# Antibody Fv designs against a Bacillus restriction endonuclease

The target was a restriction endonuclease from Bacillus, possibly a single domain of it.

Target sequence: MNGRQFEEFLSCLYEFFGYKTEVTKGSGDFGADLILKDNNETIIVQAKRYSNKVSLQAVQEIVAAKKYYNANHAWVVTNNYFTAPARKLADANDVLLVDRDLLIKLSAQMNRQNNQQPTNLEQSSY

Starting Fv, numbered sequentially along each chain: VH: QVQLQQPGAELVKPGASVKLSCKASGYTFTKYFIHWVKQRPGHGLEWIGEIYPGSGNTNYNEKIQKKATLTADKSSSTAFMQLSSLTSEDSAVYYCARLNLLSSKDVWGAGTTVTVSS VL: DILLTQSPAILSVSPGERVSFSCRASQSIDNFLHWYQQRTNGSPRLLIKYVYHKASGIPSRFSGSGSGTDFTLSINSVESEDIANYYCQQLYDKTYTFGSGTKLEIK

Computed backbone of the complex, before any changes:
């Protein structure tokens, strides 16, 4: 999955879960730092597509961005995993880390609404 | 703002069926799962199942006997749970909730108290 | 089957004390665990998601910790409004099992 495909996947995921997306005036590898909005709360998000685990530096960046934008929440999203120091820093700063395992679960939930065949009464889907 | 409205109580006879409603407002009904949760008096919470109103797709708790059938009506923004072949063990409060794996905010109905009594 | 065991069933504490609620899973569920509060005659309310992350509007006195099979919800200074039942919930598989619950009482 290339960088554009990853970014498009994430956009679909955010919309499925009911978030409105806005591109911030900033730069990232895939064209934006994002703001997600849900019922007057704001979430600053940075997505990292890496071949290696995401280090604590990504968490440091989003903590700064959360303060700068006065956001209610901060997320780092990756198709990979986070290092132990990254998880410790995120926990200390209330940063949600969305790693590959969580993305798989979110994607499965999104795909469940598309992949279910009509069921008879005796055989519930999934 | 975002609300799930449930009737307060239902009195039903053993062996009958009841259809519980959960009317959503303040958000796009078809874009969020609705979950149903049972709570018997003096007991904890038990997850019954979920429905995605946009497609009608459902997922039920496989560990419990299926008593529930979940449906949704897009035009009225209302989710339904039909409970069949009622016994005294079905006497409980039934909650509907808008939950999702990413949101920091859940929304719960006030619950419907179902009493199964001869 | 994933079972969540909460202990003790009842916690009795004085106002201002620190209290901890235990939730133990029958298998590893990674960090896929939420905590809920339910006051008497009230609906459940999300407190903590994914072990550590406070839901919107949750007071800073609430915190979560743990991983794998052993999880803890803490209140660092109990207030009278915290009288409630507390439930953990696993989101590791599609059964979304709730724990047995712990009731918090004020002495």

Nothing was measured in the laboratory: all structures and effects on binding were computed.

Mutant 1. Heavy-chain Asn100Phe replaced a CDR-H3 residue that lay against target Phe17. Predicted affinity decreased, and the starting Fv remained the working design. The new ring still met Phe17, but the antibody shifted, losing the contact of heavy-chain Phe33 with target Phe16 and the salt bridge from heavy-chain Glu50 to target Arg112. A bulky, wholly nonpolar ring probably fitted poorly here.

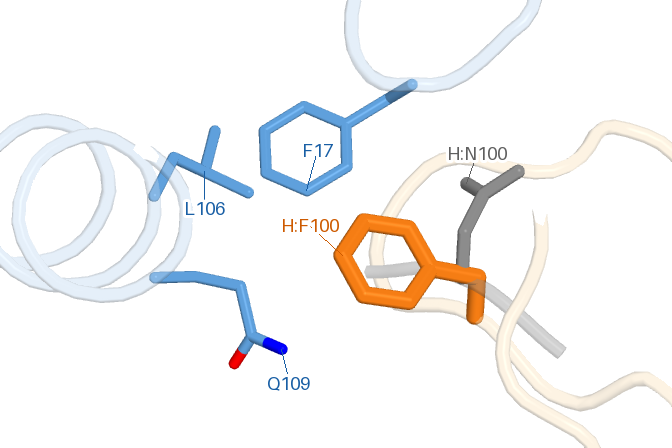
Heavy-chain Asn100Phe, with the old side chain in gray, the new one in orange, and target Phe17, Leu106 and Gln109 in blue. Here and below, any dashes link polar atoms that lie close in one sampled model; a bond that most other predictions lack is treated as absent in the text.

Mutant 2. Light-chain Lys94Asp reversed a charge in CDR-L3, where the lysine had grazed target Arg112. Predicted affinity increased, and this became the working design. The aspartate formed a salt bridge with the helical arginine, although simply removing a positive charge from beside another may have supplied much of the benefit.

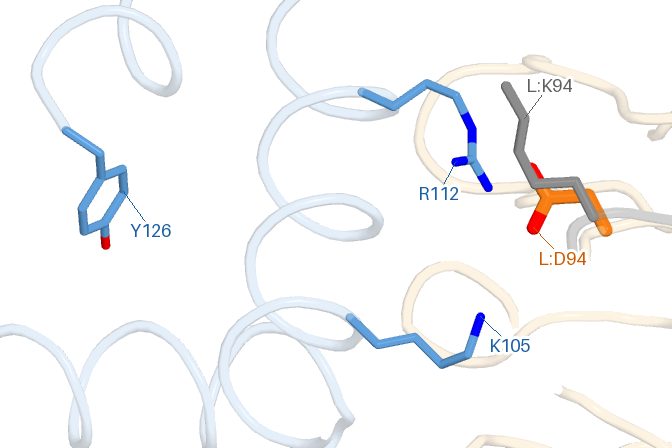
Light-chain Lys94Asp with target Lys105, Arg112 and Tyr126.

Mutant 3. Heavy-chain Ser55Ala removed a CDR-H2 hydroxyl that hydrogen-bonded to target Gln113. The result was a decrease in predicted affinity, so the serine stayed. Alanine only brushed Gln113. The missing hydrogen bond was the likely cost, and a new salt bridge between light-chain Asp94 and target Lys105 did not offset it.

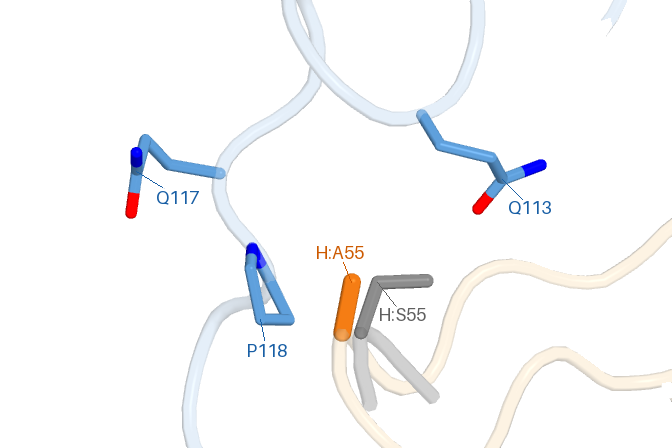
Heavy-chain Ser55Ala with target Gln113, Gln117 and Pro118.

Mutant 4. Light-chain Asp30Lys changed a CDR-L1 residue that sat close to the like charge of target Asp101. Predicted affinity increased, and the substitution joined the working design. The lysine lay along Asp101 and formed a salt bridge with it, presumably turning repulsion into attraction.

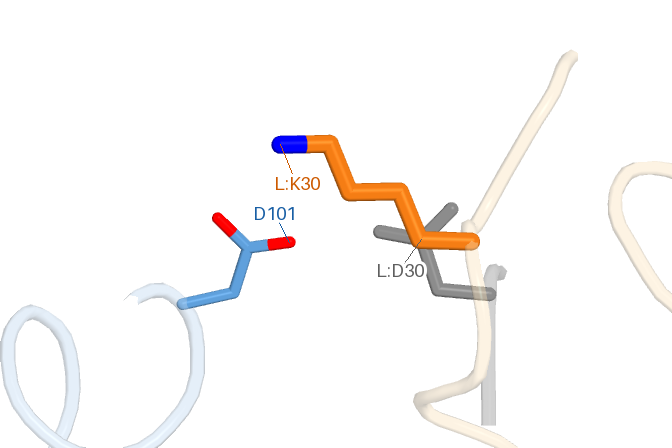
Light-chain Asp30Lys with target Asp101.

Mutant 5. Light-chain Phe32Leu replaced a CDR-L1 ring that rested on target Asp101, Leu102 and Lys105, all in one helix. Predicted affinity held about level, and the working design was retained. Leucine packed against Leu102 alone. New contacts elsewhere may have compensated, among them a hydrogen bond from light-chain Tyr96 to target Lys105.

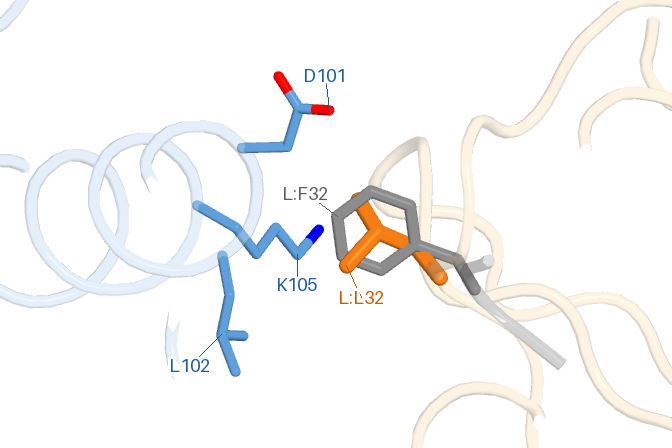
Light-chain Phe32Leu with target Asp101, Leu102 and Lys105.

Mutant 6. Light-chain Lys54Arg altered a CDR-L2 residue at the fringe of target Asp94, in a loop. There was no appreciable change in predicted affinity, and the lysine was kept. Arginine formed a salt bridge with that aspartate, but lysine made the same pairing in several other mutants, so the exchange probably offered little that was new.

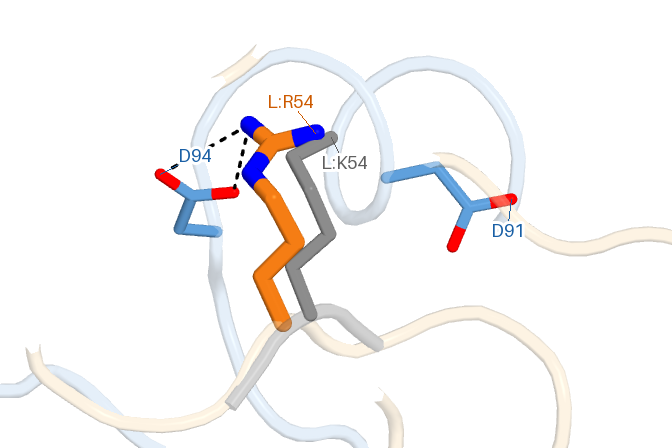
Light-chain Lys54Arg with target Asp91 and Asp94.

Mutant 7. Light-chain Asp94Ser replaced the aspartate paired with target Arg112. Predicted affinity stayed much the same, and Asp94 remained in the working design. Serine made no lasting contact with the target. Since the salt bridge proved dispensable, the gain in mutant 2 probably came mainly from removing the lysine.

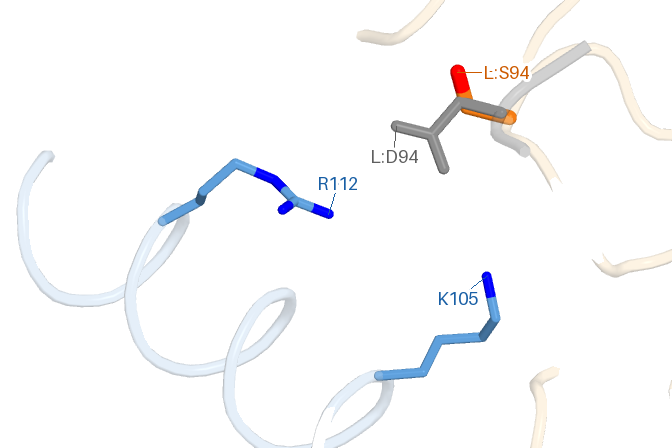
Light-chain Asp94Ser with target Lys105 and Arg112.

Mutant 8. Heavy-chain Leu102Trp enlarged a CDR-H3 residue nestled among target Phe17, Tyr19, Trp75 and Leu106. This decreased predicted affinity and was not carried forward. Tryptophan kept those neighbors, reached target Tyr14 and hydrogen-bonded to Tyr19, but the antibody moved. Heavy-chain Phe33 lost its packing on target Phe16 and Gln113, and heavy-chain Asn100 lost a hydrogen bond to the target Phe17 backbone. The indole was probably too large to enter this hydrophobic patch without displacing the rest of the interface.

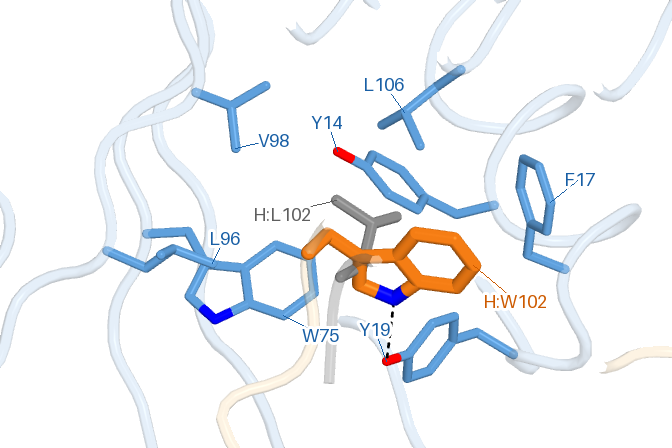
Heavy-chain Leu102Trp with target Tyr14, Phe17, Tyr19, Trp75, Leu96, Val98 and Leu106.

Mutant 9. Light-chain Phe32Ile put a beta-branched side chain in place of the ring on target Asp101, Leu102 and Lys105. Predicted affinity was essentially unchanged, and phenylalanine stayed. Isoleucine only skimmed those residues. The salt bridge from light-chain Lys30 to target Asp101 also disappeared, while the backbone of light-chain Asp93 gained a hydrogen bond to target Lys105. Together with mutant 5, this suggested that the ring was not essential.

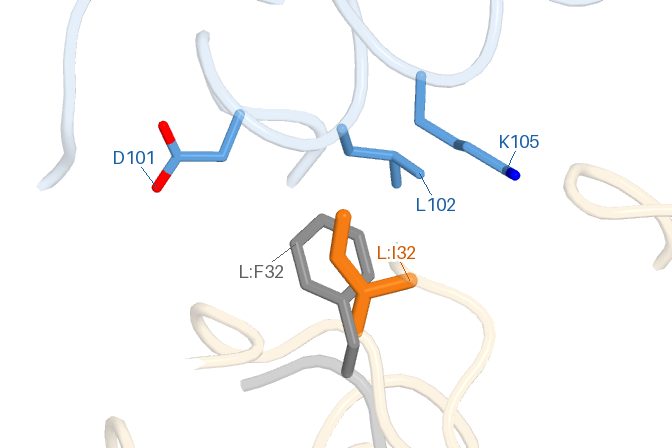
Light-chain Phe32Ile with target Asp101, Leu102 and Lys105.

Mutant 10. Heavy-chain Phe33Thr exchanged a CDR-H1 ring lying on target Phe16, Gln109 and Gln113 for a small polar side chain. Little happened to predicted affinity, so the working design stood. Threonine hydrogen-bonded to Gln113, while heavy-chain Asn57 lost its own bond to that residue. With glutamines lining this surface, polar contact could apparently stand in for aromatic packing.

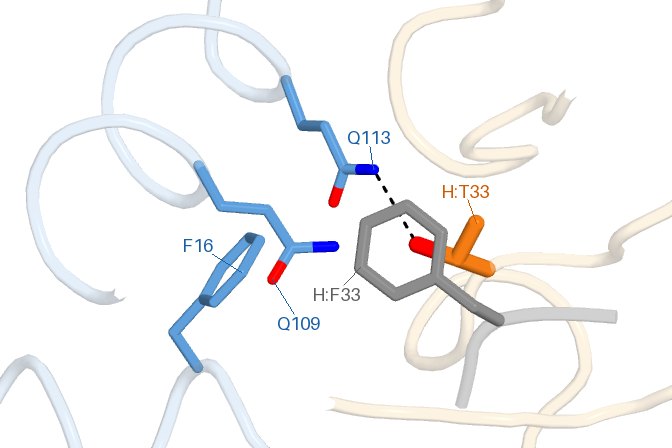
Heavy-chain Phe33Thr with target Phe16, Gln109 and Gln113.

Mutant 11. Heavy-chain Leu102Glu placed a charge where leucine had met target Phe17, Tyr19, Trp75 and Leu106. A decrease in predicted affinity followed, and leucine was retained. Glutamate touched the same residues and target Tyr14 as well, but formed no salt bridge. Shielding a carboxylate from water without a charged partner was probably costly. As in mutant 8, more neighbors did not mean a better fit.

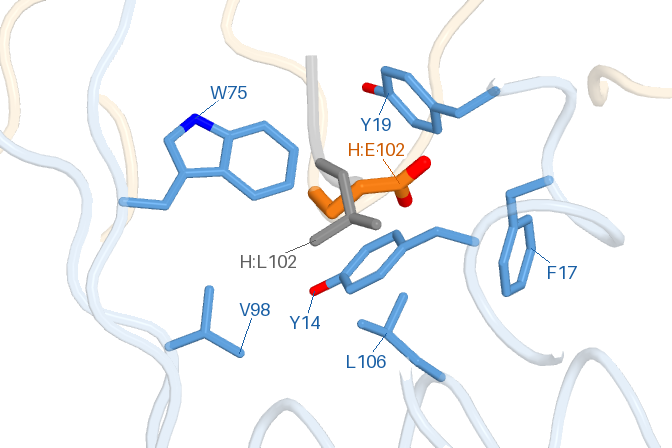
Heavy-chain Leu102Glu with target Tyr14, Phe17, Tyr19, Trp75, Val98 and Leu106.

Mutant 12. Heavy-chain Leu101Arg changed the adjacent CDR-H3 residue, which packed against target Lys105 and Leu106. Predicted affinity scarcely moved, and the substitution was set aside. Arginine kept the contact with Leu106, perhaps through its aliphatic stem. Hydrogen bonds to target Phe17, Lys105 and Gln109 were lost elsewhere, and light-chain Lys54 gained a salt bridge with target Asp94. These changes did not clearly explain the neutral result.

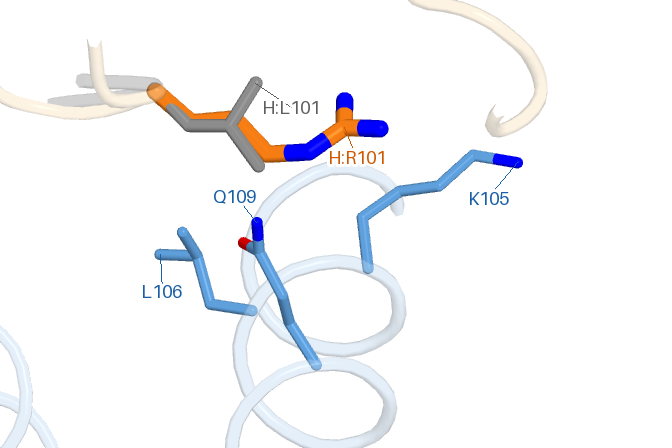
Heavy-chain Leu101Arg with target Lys105, Leu106 and Gln109.

Mutant 13. Light-chain Asn31Gly removed a CDR-L1 side chain in marginal contact with target Arg87 and Asp99. Predicted affinity remained similar, and asparagine was kept. Glycine had no consistent contact with the target, suggesting that this position had contributed little.

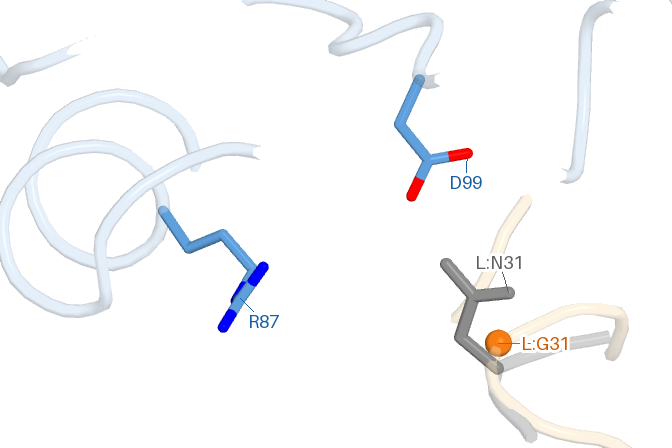
Light-chain Asn31Gly with target Arg87 and Asp99.

Mutant 14. Heavy-chain Asn100His replaced the CDR-H3 asparagine, which in the working design hydrogen-bonded to the backbone of target Phe17. Predicted affinity increased, and histidine was carried forward. It preserved the bond and added packing against target Phe17 and Tyr19. Heavy-chain Lys31 also gained a hydrogen bond to the target Glu15 backbone, and heavy-chain Lys105 a salt bridge with target Glu41, though some contacts with target Phe16 and Asn39 were lost. Unlike the phenylalanine of mutant 1, the smaller imidazole could both pack and hydrogen-bond, which probably suited this site.

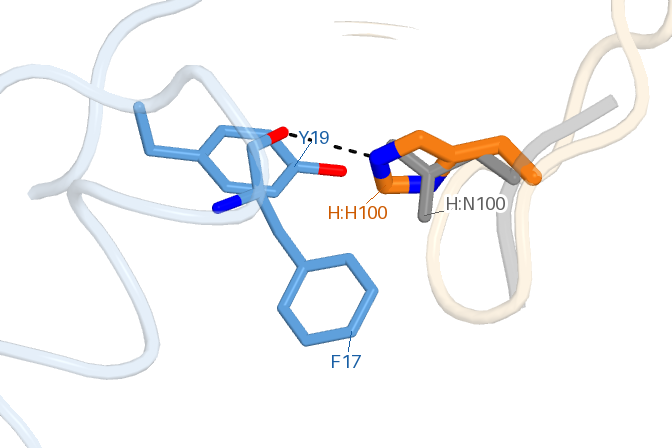
Heavy-chain Asn100His with target Phe17 and Tyr19.

Mutant 15. Heavy-chain Phe33Pro replaced the CDR-H1 ring, which by then rested on target Gln109 and Gln113. Predicted affinity decreased, leaving the working design as it was. Proline packed only on Gln109, and the loop exchanged its hydrogen bonds to target Glu15 and Asp38 for others to Phe17 and Gln113. Heavy-chain Tyr52 also lost its packing on target Phe16. Because threonine had been tolerated, the likely causes were proline's backbone constraint and its lack of a polar group, rather than loss of the aromatic ring alone.

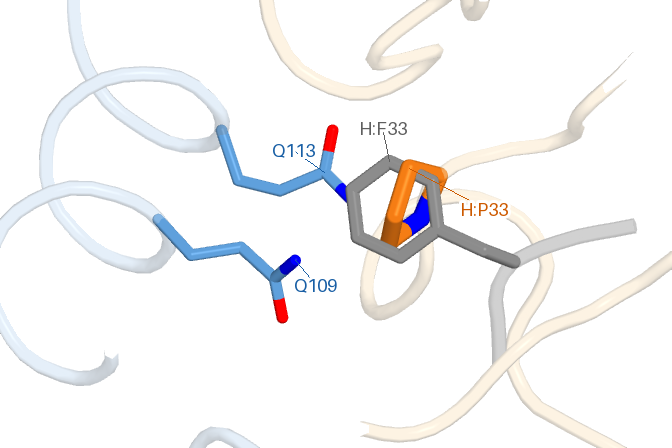
Heavy-chain Phe33Pro with target Gln109 and Gln113.

The best design was mutant 14, combining light-chain Asp30Lys + Lys94Asp with heavy-chain Asn100His. Its predicted affinity was far higher than that of the starting Fv, and its interface was modelled with confidence.

Final sequence: VH: QVQLQQPGAELVKPGASVKLSCKASGYTFTKYFIHWVKQRPGHGLEWIGEIYPGSGNTNYNEKIQKKATLTADKSSSTAFMQLSSLTSEDSAVYYCARLHLLSSKDVWGAGTTVTVSS VL: DILLTQSPAILSVSPGERVSFSCRASQSIKNFLHWYQQRTNGSPRLLIKYVYHKASGIPSRFSGSGSGTDFTLSINSVESEDIANYYCQQLYDDTYTFGSGTKLEIK

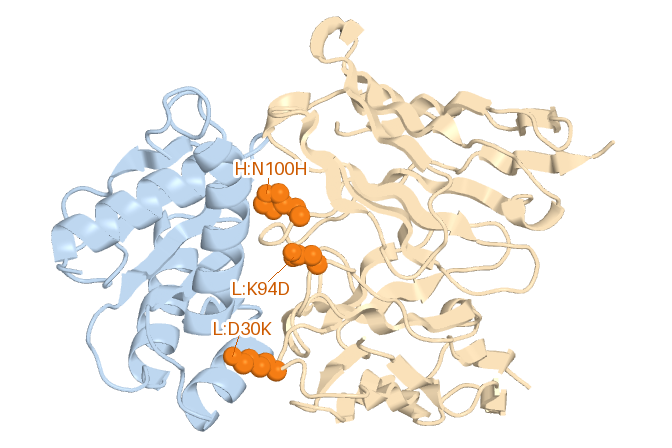
The final complex, with the target in pale blue, the antibody in pale orange and the side chains that differ from the start as orange spheres.

Against this target, the predictions favored a medium-sized hydrophobic side chain, leucine, at heavy-chain 102, filling the patch of target Phe17, Tyr19, Trp75 and Leu106. Beside it, they favored a compact, hydrogen-bonding ring at heavy-chain 100, and they preferred a hydroxyl at heavy-chain 55 for target Gln113. At the charged sites, they favored lysine at light-chain 30, opposite target Asp101, and an acidic or small neutral residue at light-chain 94, opposite target Arg112.

Light-chain 31, 32 and 54 and heavy-chain 101 tolerated the substitutions tried, as heavy-chain 33 did threonine. The predictions disfavored like charges facing target Asp101 or Arg112, extra bulk or a buried acid at heavy-chain 102, phenylalanine at heavy-chain 100 and proline at heavy-chain 33.